User: How does a small helical binder grip a site made mostly of loops, where exposed backbone and cysteines lie among charged side chains? The target is CDP-6-deoxy-L-threo-D-glycero-4-hexulose-3-dehydrase reductase from Marinomonas, possibly just one domain of it.

Target sequence: MNMNNKRISLQQGTSEKHFPATEESILEVLIAHSVPIKHACQNGTCGICLTPLITGEIDYGSRQPRGLSDKEQAAGYFLPCIAKCKTDIRIGPPKVKVHR

Starting 80-residue binder: SNDLIDFLESVKNMSDDNLEDLAENRVDVAKDQLKEIIEMRKQGKFSSKKIQDLIKEAVSRLKKYAKDPDLIDLIDILLQ

Model: It needs to fit those loops while supplying partners for the polar groups it buries. Every structure and binding effect here comes from computation, not experiment. Each round mutates the template, meaning the best binder so far.

User: The first mutation is R26M. Arg26, in the binder's second helix, hydrogen-bonds to the target's backbone at Cys46, Gly47 and Gly67, rests against Gly47, Ile48 and Leu50, and pairs with Glu72. Would the swap improve our hit?

Model: No, a setback is predicted. Met26 touches only the target's Gly47, and the binder's Asp17 loses its salt bridge to target Lys38. Methionine has no charge or side-chain hydrogen-bond donor, which probably explains the loss.

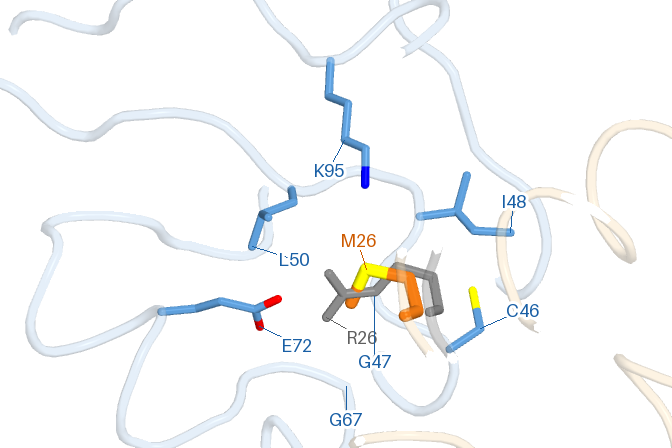
R26M near target Cys46, Gly47, Gly67 and Glu72, with the old side chain gray, the new one orange and target residues blue. In every panel, a dashed line is a polar contact in that particular model; the description keeps to bonds found in a majority of the models.

User: Next, R26T comes with D21Y, which replaces an aspartate salt-bridged to the target's Lys38. Does this undermine the template?

Model: Yes, predicted binding weakens. Tyr21 touches target Lys38 and Ile48 and hydrogen-bonds to the Lys95 backbone, while Thr26 keeps only target Cys46 and Gly47. Both positions give up salt bridges, so either could be responsible.

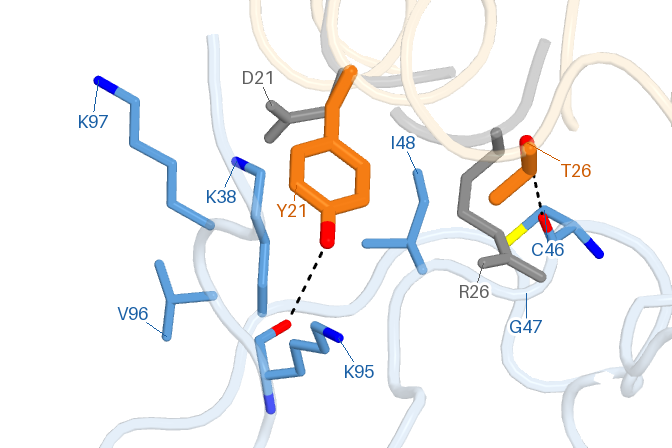
R26T and D21Y with target Lys38, Cys46, Gly47, Ile48 and Lys95.

User: E39D shortens a second-helix glutamate with no steady target contact. Is the variant predicted to bind less well?

Model: No, comparable binding is predicted, and the template stays. Asp39 keeps the charge and likewise makes no lasting contact.

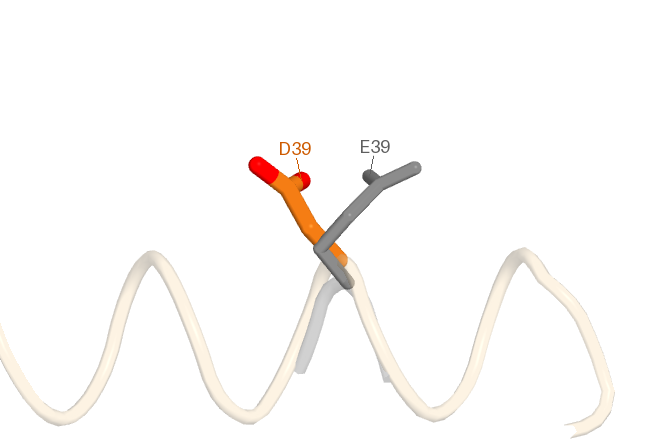
E39D, with no target residue close enough to draw.

User: R26M returns with Q33Y. The binder's Gln33 hydrogen-bonds to the backbone of target Thr45. Is this a weaker or stronger partner?

Model: Much weaker, by prediction, and the binder cannot be placed reliably. Since R26M alone costs less, tyrosine seems to add harm, perhaps through its bulk.

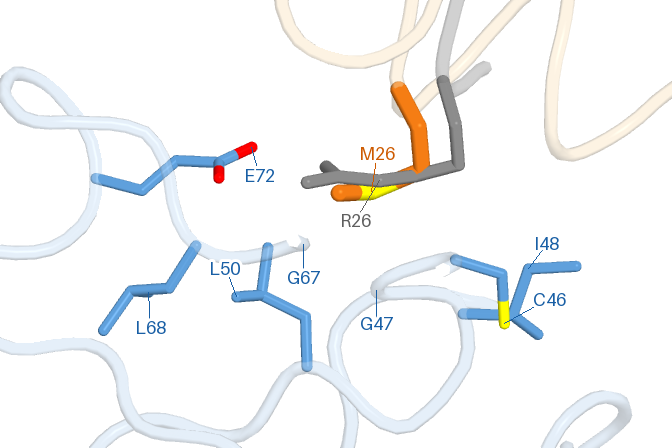
R26M with target Cys46, Gly47, Gly67 and Glu72.

User: R26A trims the arginine to a methyl group, and L22Q replaces a leucine that only grazes target Cys46 and Ile48. Would switching improve our hit?

Model: No, the prediction is a large setback, with no trustworthy binding arrangement. Alanine cannot replace the arginine's polar contacts, a plausible cause, though L22Q may contribute.

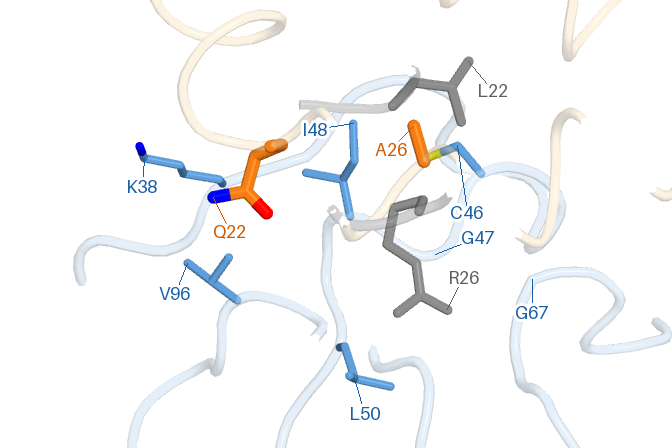
R26A and L22Q with target Cys46, Gly47, Ile48 and Gly67.

User: D17L removes an aspartate paired with target Lys38, and Q33R replaces the glutamine bonded to target Thr45. Do they undermine the template?

Model: Yes, in the model they do. Leu17 finds no steady partner. Arg33 lies against target Arg66 and hydrogen-bonds to its backbone, but brings like charges together. That repulsion, the lost salt bridge or both may be the cost.

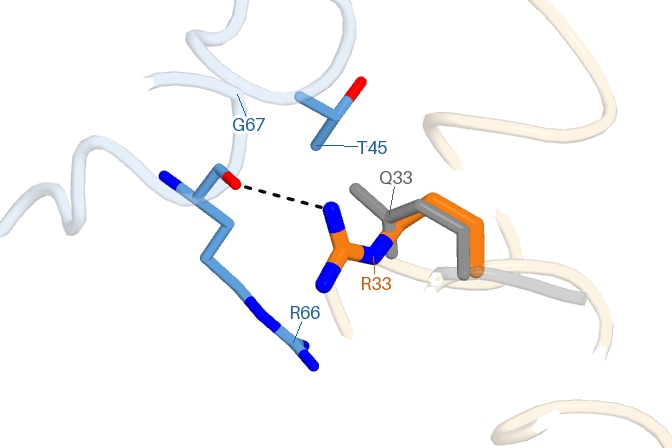
Q33R with target Thr45, Arg66 and Gly67.

User: Now M14A and E36S. Met14, in a binder loop, rests on target Ala40 and Cys46, while binder Glu36 pairs with target Arg66. Is this variant expected to bind less well?

Model: Yes, far weaker binding is predicted, and the placement becomes uncertain. A nonpolar contact and a charge pair are removed together, so their costs cannot be separated.

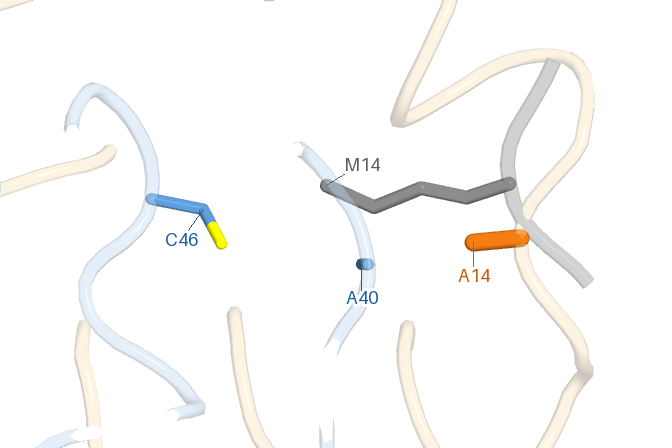
M14A with target Ala40 and Cys46.

User: E24D changes a second-helix glutamate that has no lasting contact with the target. Weaker or stronger?

Model: Apparently neither, in the prediction, so the template stands. Asp24 also stays unengaged, which probably makes the shortening harmless.

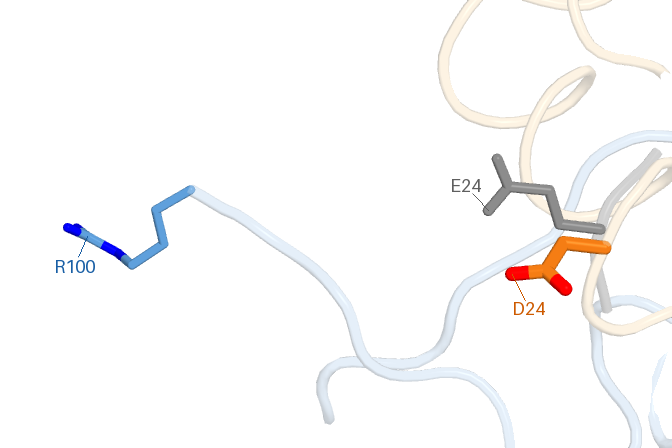
E24D with target Arg100.

User: Q33M gives up the hydrogen bond to target Thr45, and S48D changes a binder loop serine with no steady target contact. Would this swap improve our hit?

Model: Yes, an improvement is predicted, and both mutations enter the template. Met33 nestles against target Thr45 and Arg66, while binder Asp48 stays out of contact. A flexible, uncharged chain plausibly suits the threonine's methyl group and the arginine's hydrocarbon stem, but neither mutation is tested alone.

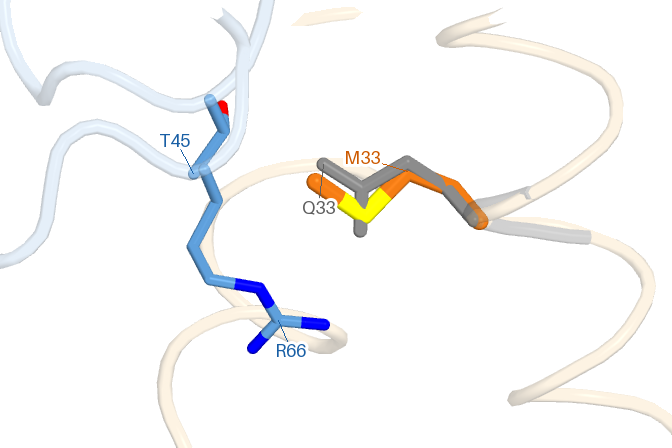
Q33M with target Thr45 and Arg66.

User: D17Y replaces the aspartate paired with target Lys38, and R26W replaces the arginine that reaches target Glu72. Does this undermine the new template?

Model: Yes, severely, according to the prediction, which finds no dependable placement. Both residues lose their charge, and a rigid tryptophan may fit poorly between the target's loops. The blame could be shared.

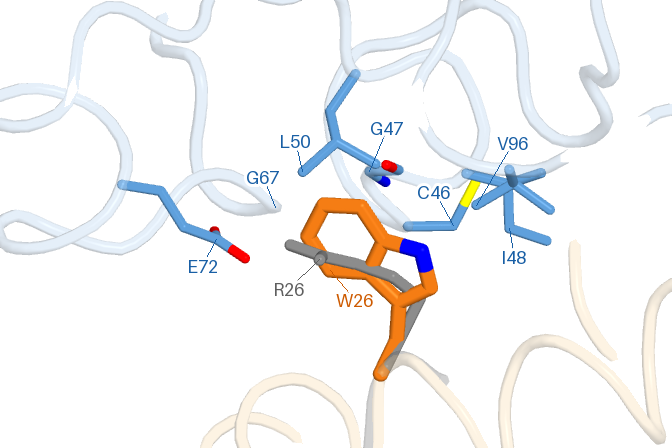
R26W, laid onto the earlier design's pose, with target Cys46, Gly47, Gly67 and Glu72.

User: N18T comes with M33L. The binder's Asn18 hydrogen-bonds to the backbone of target His39 and touches Ala40 and Ile48, while Met33 meets target Thr45 and Arg66. Would one anticipate a drop in predicted binding?

Model: Yes, much weaker binding is predicted. Thr18 loses the hydrogen bond and only brushes target Ala40 and Ile48, whereas Leu33 keeps methionine's partners. That points toward position 18, though leucine's branching could also matter.

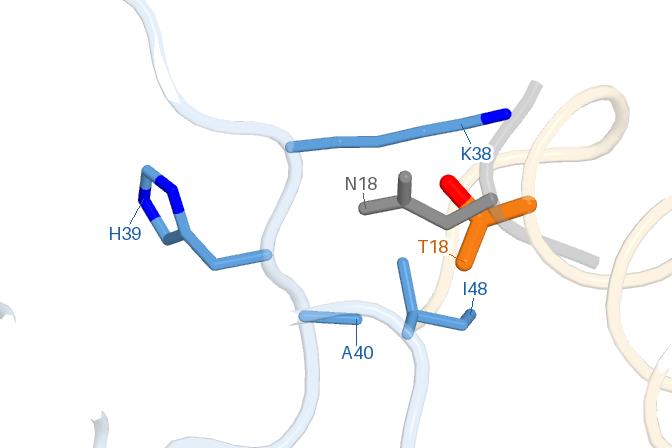
N18T with target His39, Ala40 and Ile48.

User: F7R replaces a first-helix phenylalanine lying against target Thr45, and R26K puts lysine in the arginine's place by target Glu72. Weaker or stronger?

Model: Far weaker, the model suggests. Lys26 retains target Gly47, Gly67 and Glu72. Arg7 still touches target Thr45 but sits near Arg66, where repulsion is plausible, and the binder's Met33 loses its own contact with that threonine.

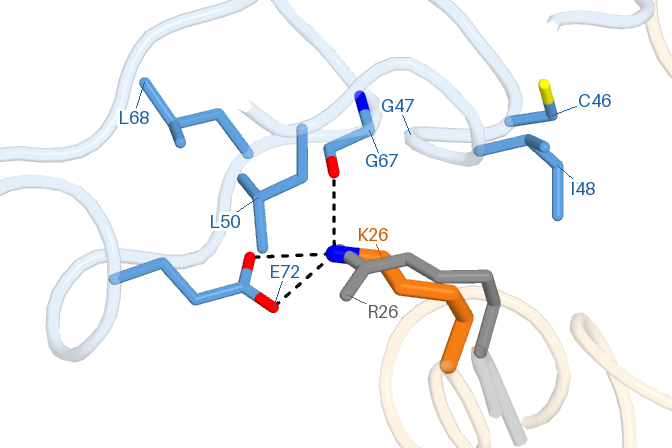
R26K with target Gly47, Gly67 and Glu72.

User: Now R26K alone, replacing the arginine bonded to target Cys46, Gly47, Gly67 and Glu72. Would that improve our hit?

Model: Yes, it is a predicted improvement and joins the template. Lys26 touches target Gly47 and keeps the Gly67 hydrogen bond and Glu72 salt bridge, suggesting these are the interactions that count. Nearby contacts come and go without clearly explaining the gain. The comparison also implicates F7R in the previous round's loss.

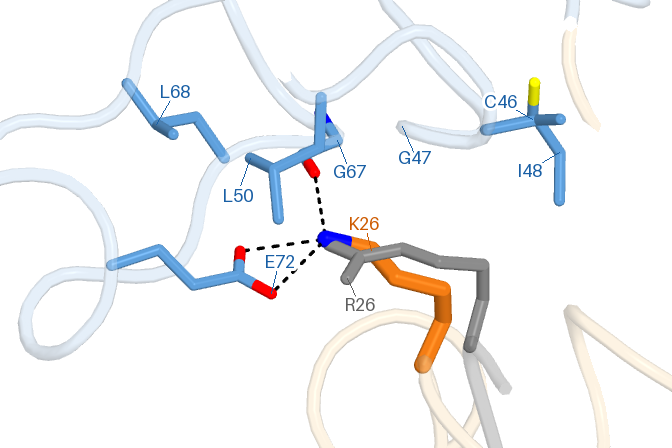
R26K with target Cys46, Gly47, Gly67 and Glu72.

User: Next are S10T and D21K. In this template, binder Ser10 touches target Cys41, and binder Asp21 touches target Ile48 and pairs with Lys38 and Lys95. Do they undermine it?

Model: Yes, the computed binding weakens. Thr10 meets target Ala40, Cys41 and Cys46, but Lys21 forfeits the salt bridges and touches only target Val96. Reversing a charge beside lysines is the likelier cause, though it is not isolated.

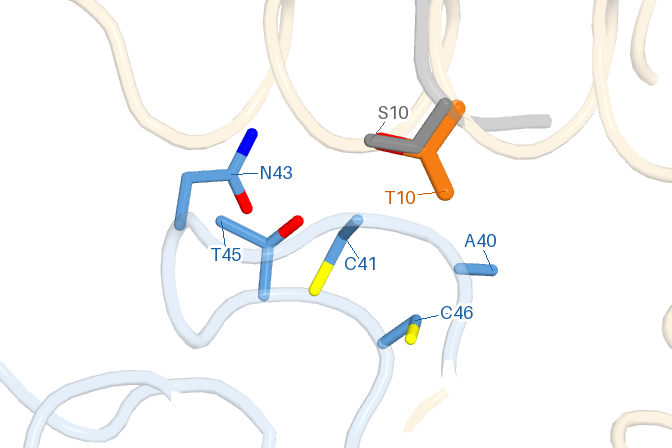
S10T with target Ala40, Cys41 and Cys46.

User: N18D changes the asparagine that touches target Ala40 and bonds to His39. K26R restores arginine where lysine meets target Gly47, Gly67 and Glu72. Is this variant expected to bind less well?

Model: No, better binding is predicted, and both are carried forward. Asp18 keeps target Ala40 and gains a salt bridge to Lys97, although binder Asp17 lets go of target Lys38. Arg26 regains target Cys46 and Leu50. Since arginine trails lysine when Asn18 is present, the new charge pair at position 18 probably helps.

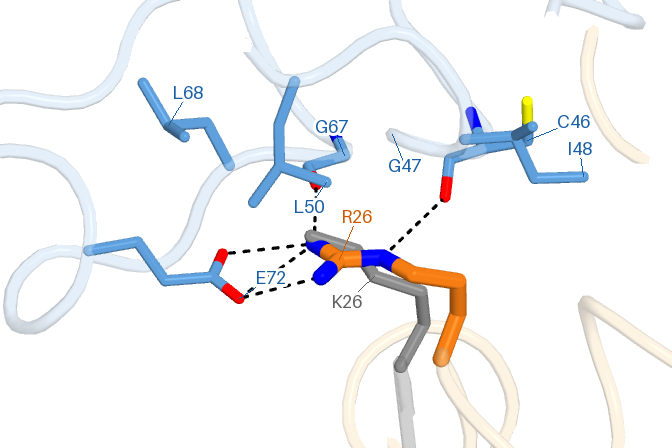
K26R with target Cys46, Gly47, Leu50, Gly67 and Glu72.

User: M14V shortens the methionine on target Ala40 and Cys46, and E36F replaces the glutamate paired with target Arg66. Is this partner weaker or stronger?

Model: Much weaker, it appears from the model, and the binder shifts. Val14 touches target Ile48 instead, Phe36 only skims target Arg66, and binder Ser10 leaves target Cys41 and Asn43. Lost reach, lost charge or both may unseat it.

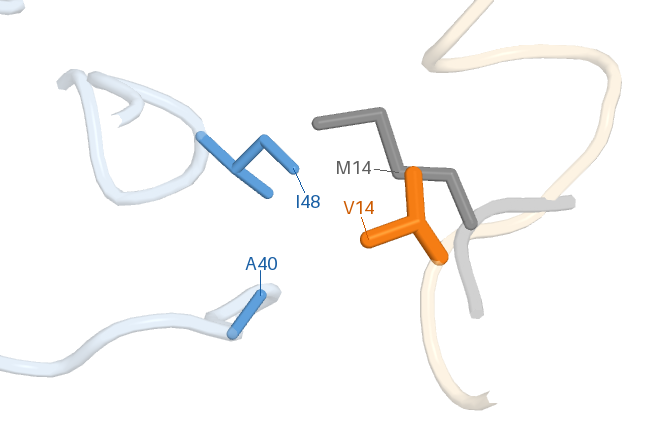
M14V with target Ala40 and Ile48, the old binder laid onto the new pose.

User: S10F enlarges the serine that now touches target Cys41 and hydrogen-bonds to Asn43, and E36R reverses the charge facing target Arg66. Would this improve our hit?

Model: No, a large setback is predicted, with no credible placement. Phenylalanine may crowd the cysteine loop and arginine may repel the target's arginine, and either could suffice.

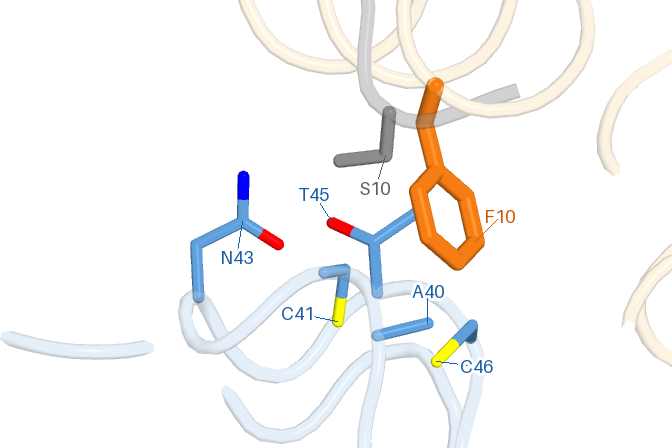
S10F with target Cys41, Asn43 and Cys46.

User: Which design comes out best, and what does this target want?

Model: The best carries N18D, Q33M and S48D, with Arg26 restored. It has a confidently modelled interface and is predicted to bind far better than the start.

Final sequence: SNDLIDFLESVKNMSDDDLEDLAENRVDVAKDMLKEIIEMRKQGKFSDKKIQDLIKEAVSRLKKYAKDPDLIDLIDILLQ

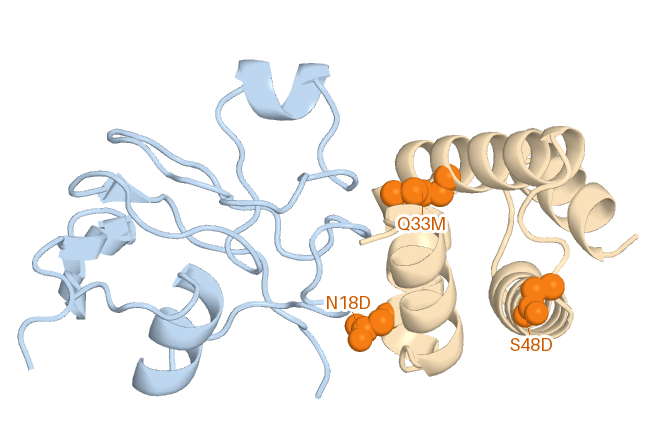
The final complex, with the target pale blue, the binder pale orange and side chains that differ from the start as orange spheres.

The predictions favor a long, positive side chain at binder position 26, arginine or lysine, reaching target Glu72 and the Gly67 backbone. Around it they favor acids facing the target's basic residues: Asp18 for Lys97, Asp21 for Lys38 and Glu36 for Arg66. Binder Asp6 also pairs with target Arg63, though it is never varied.

Nonpolar binder residues complete the modelled fit, with Met14 on target Ala40 and Cys46, Phe7 on Thr45, and Met33 on Thr45 and Arg66. The binder's small, polar Ser10 sits by target Cys41 and Asn43, while shortening the acids at binder positions 24 and 39 makes little difference.

The predictions argue against uncharged residues at binder position 26, positive charges near the target's Arg66 or Lys38, shortening the binder's Met14, and aromatic rings at its positions 10, 33 or 36. Most of these warnings come from paired mutations, so they are less certain than the preference for positive charge at 26.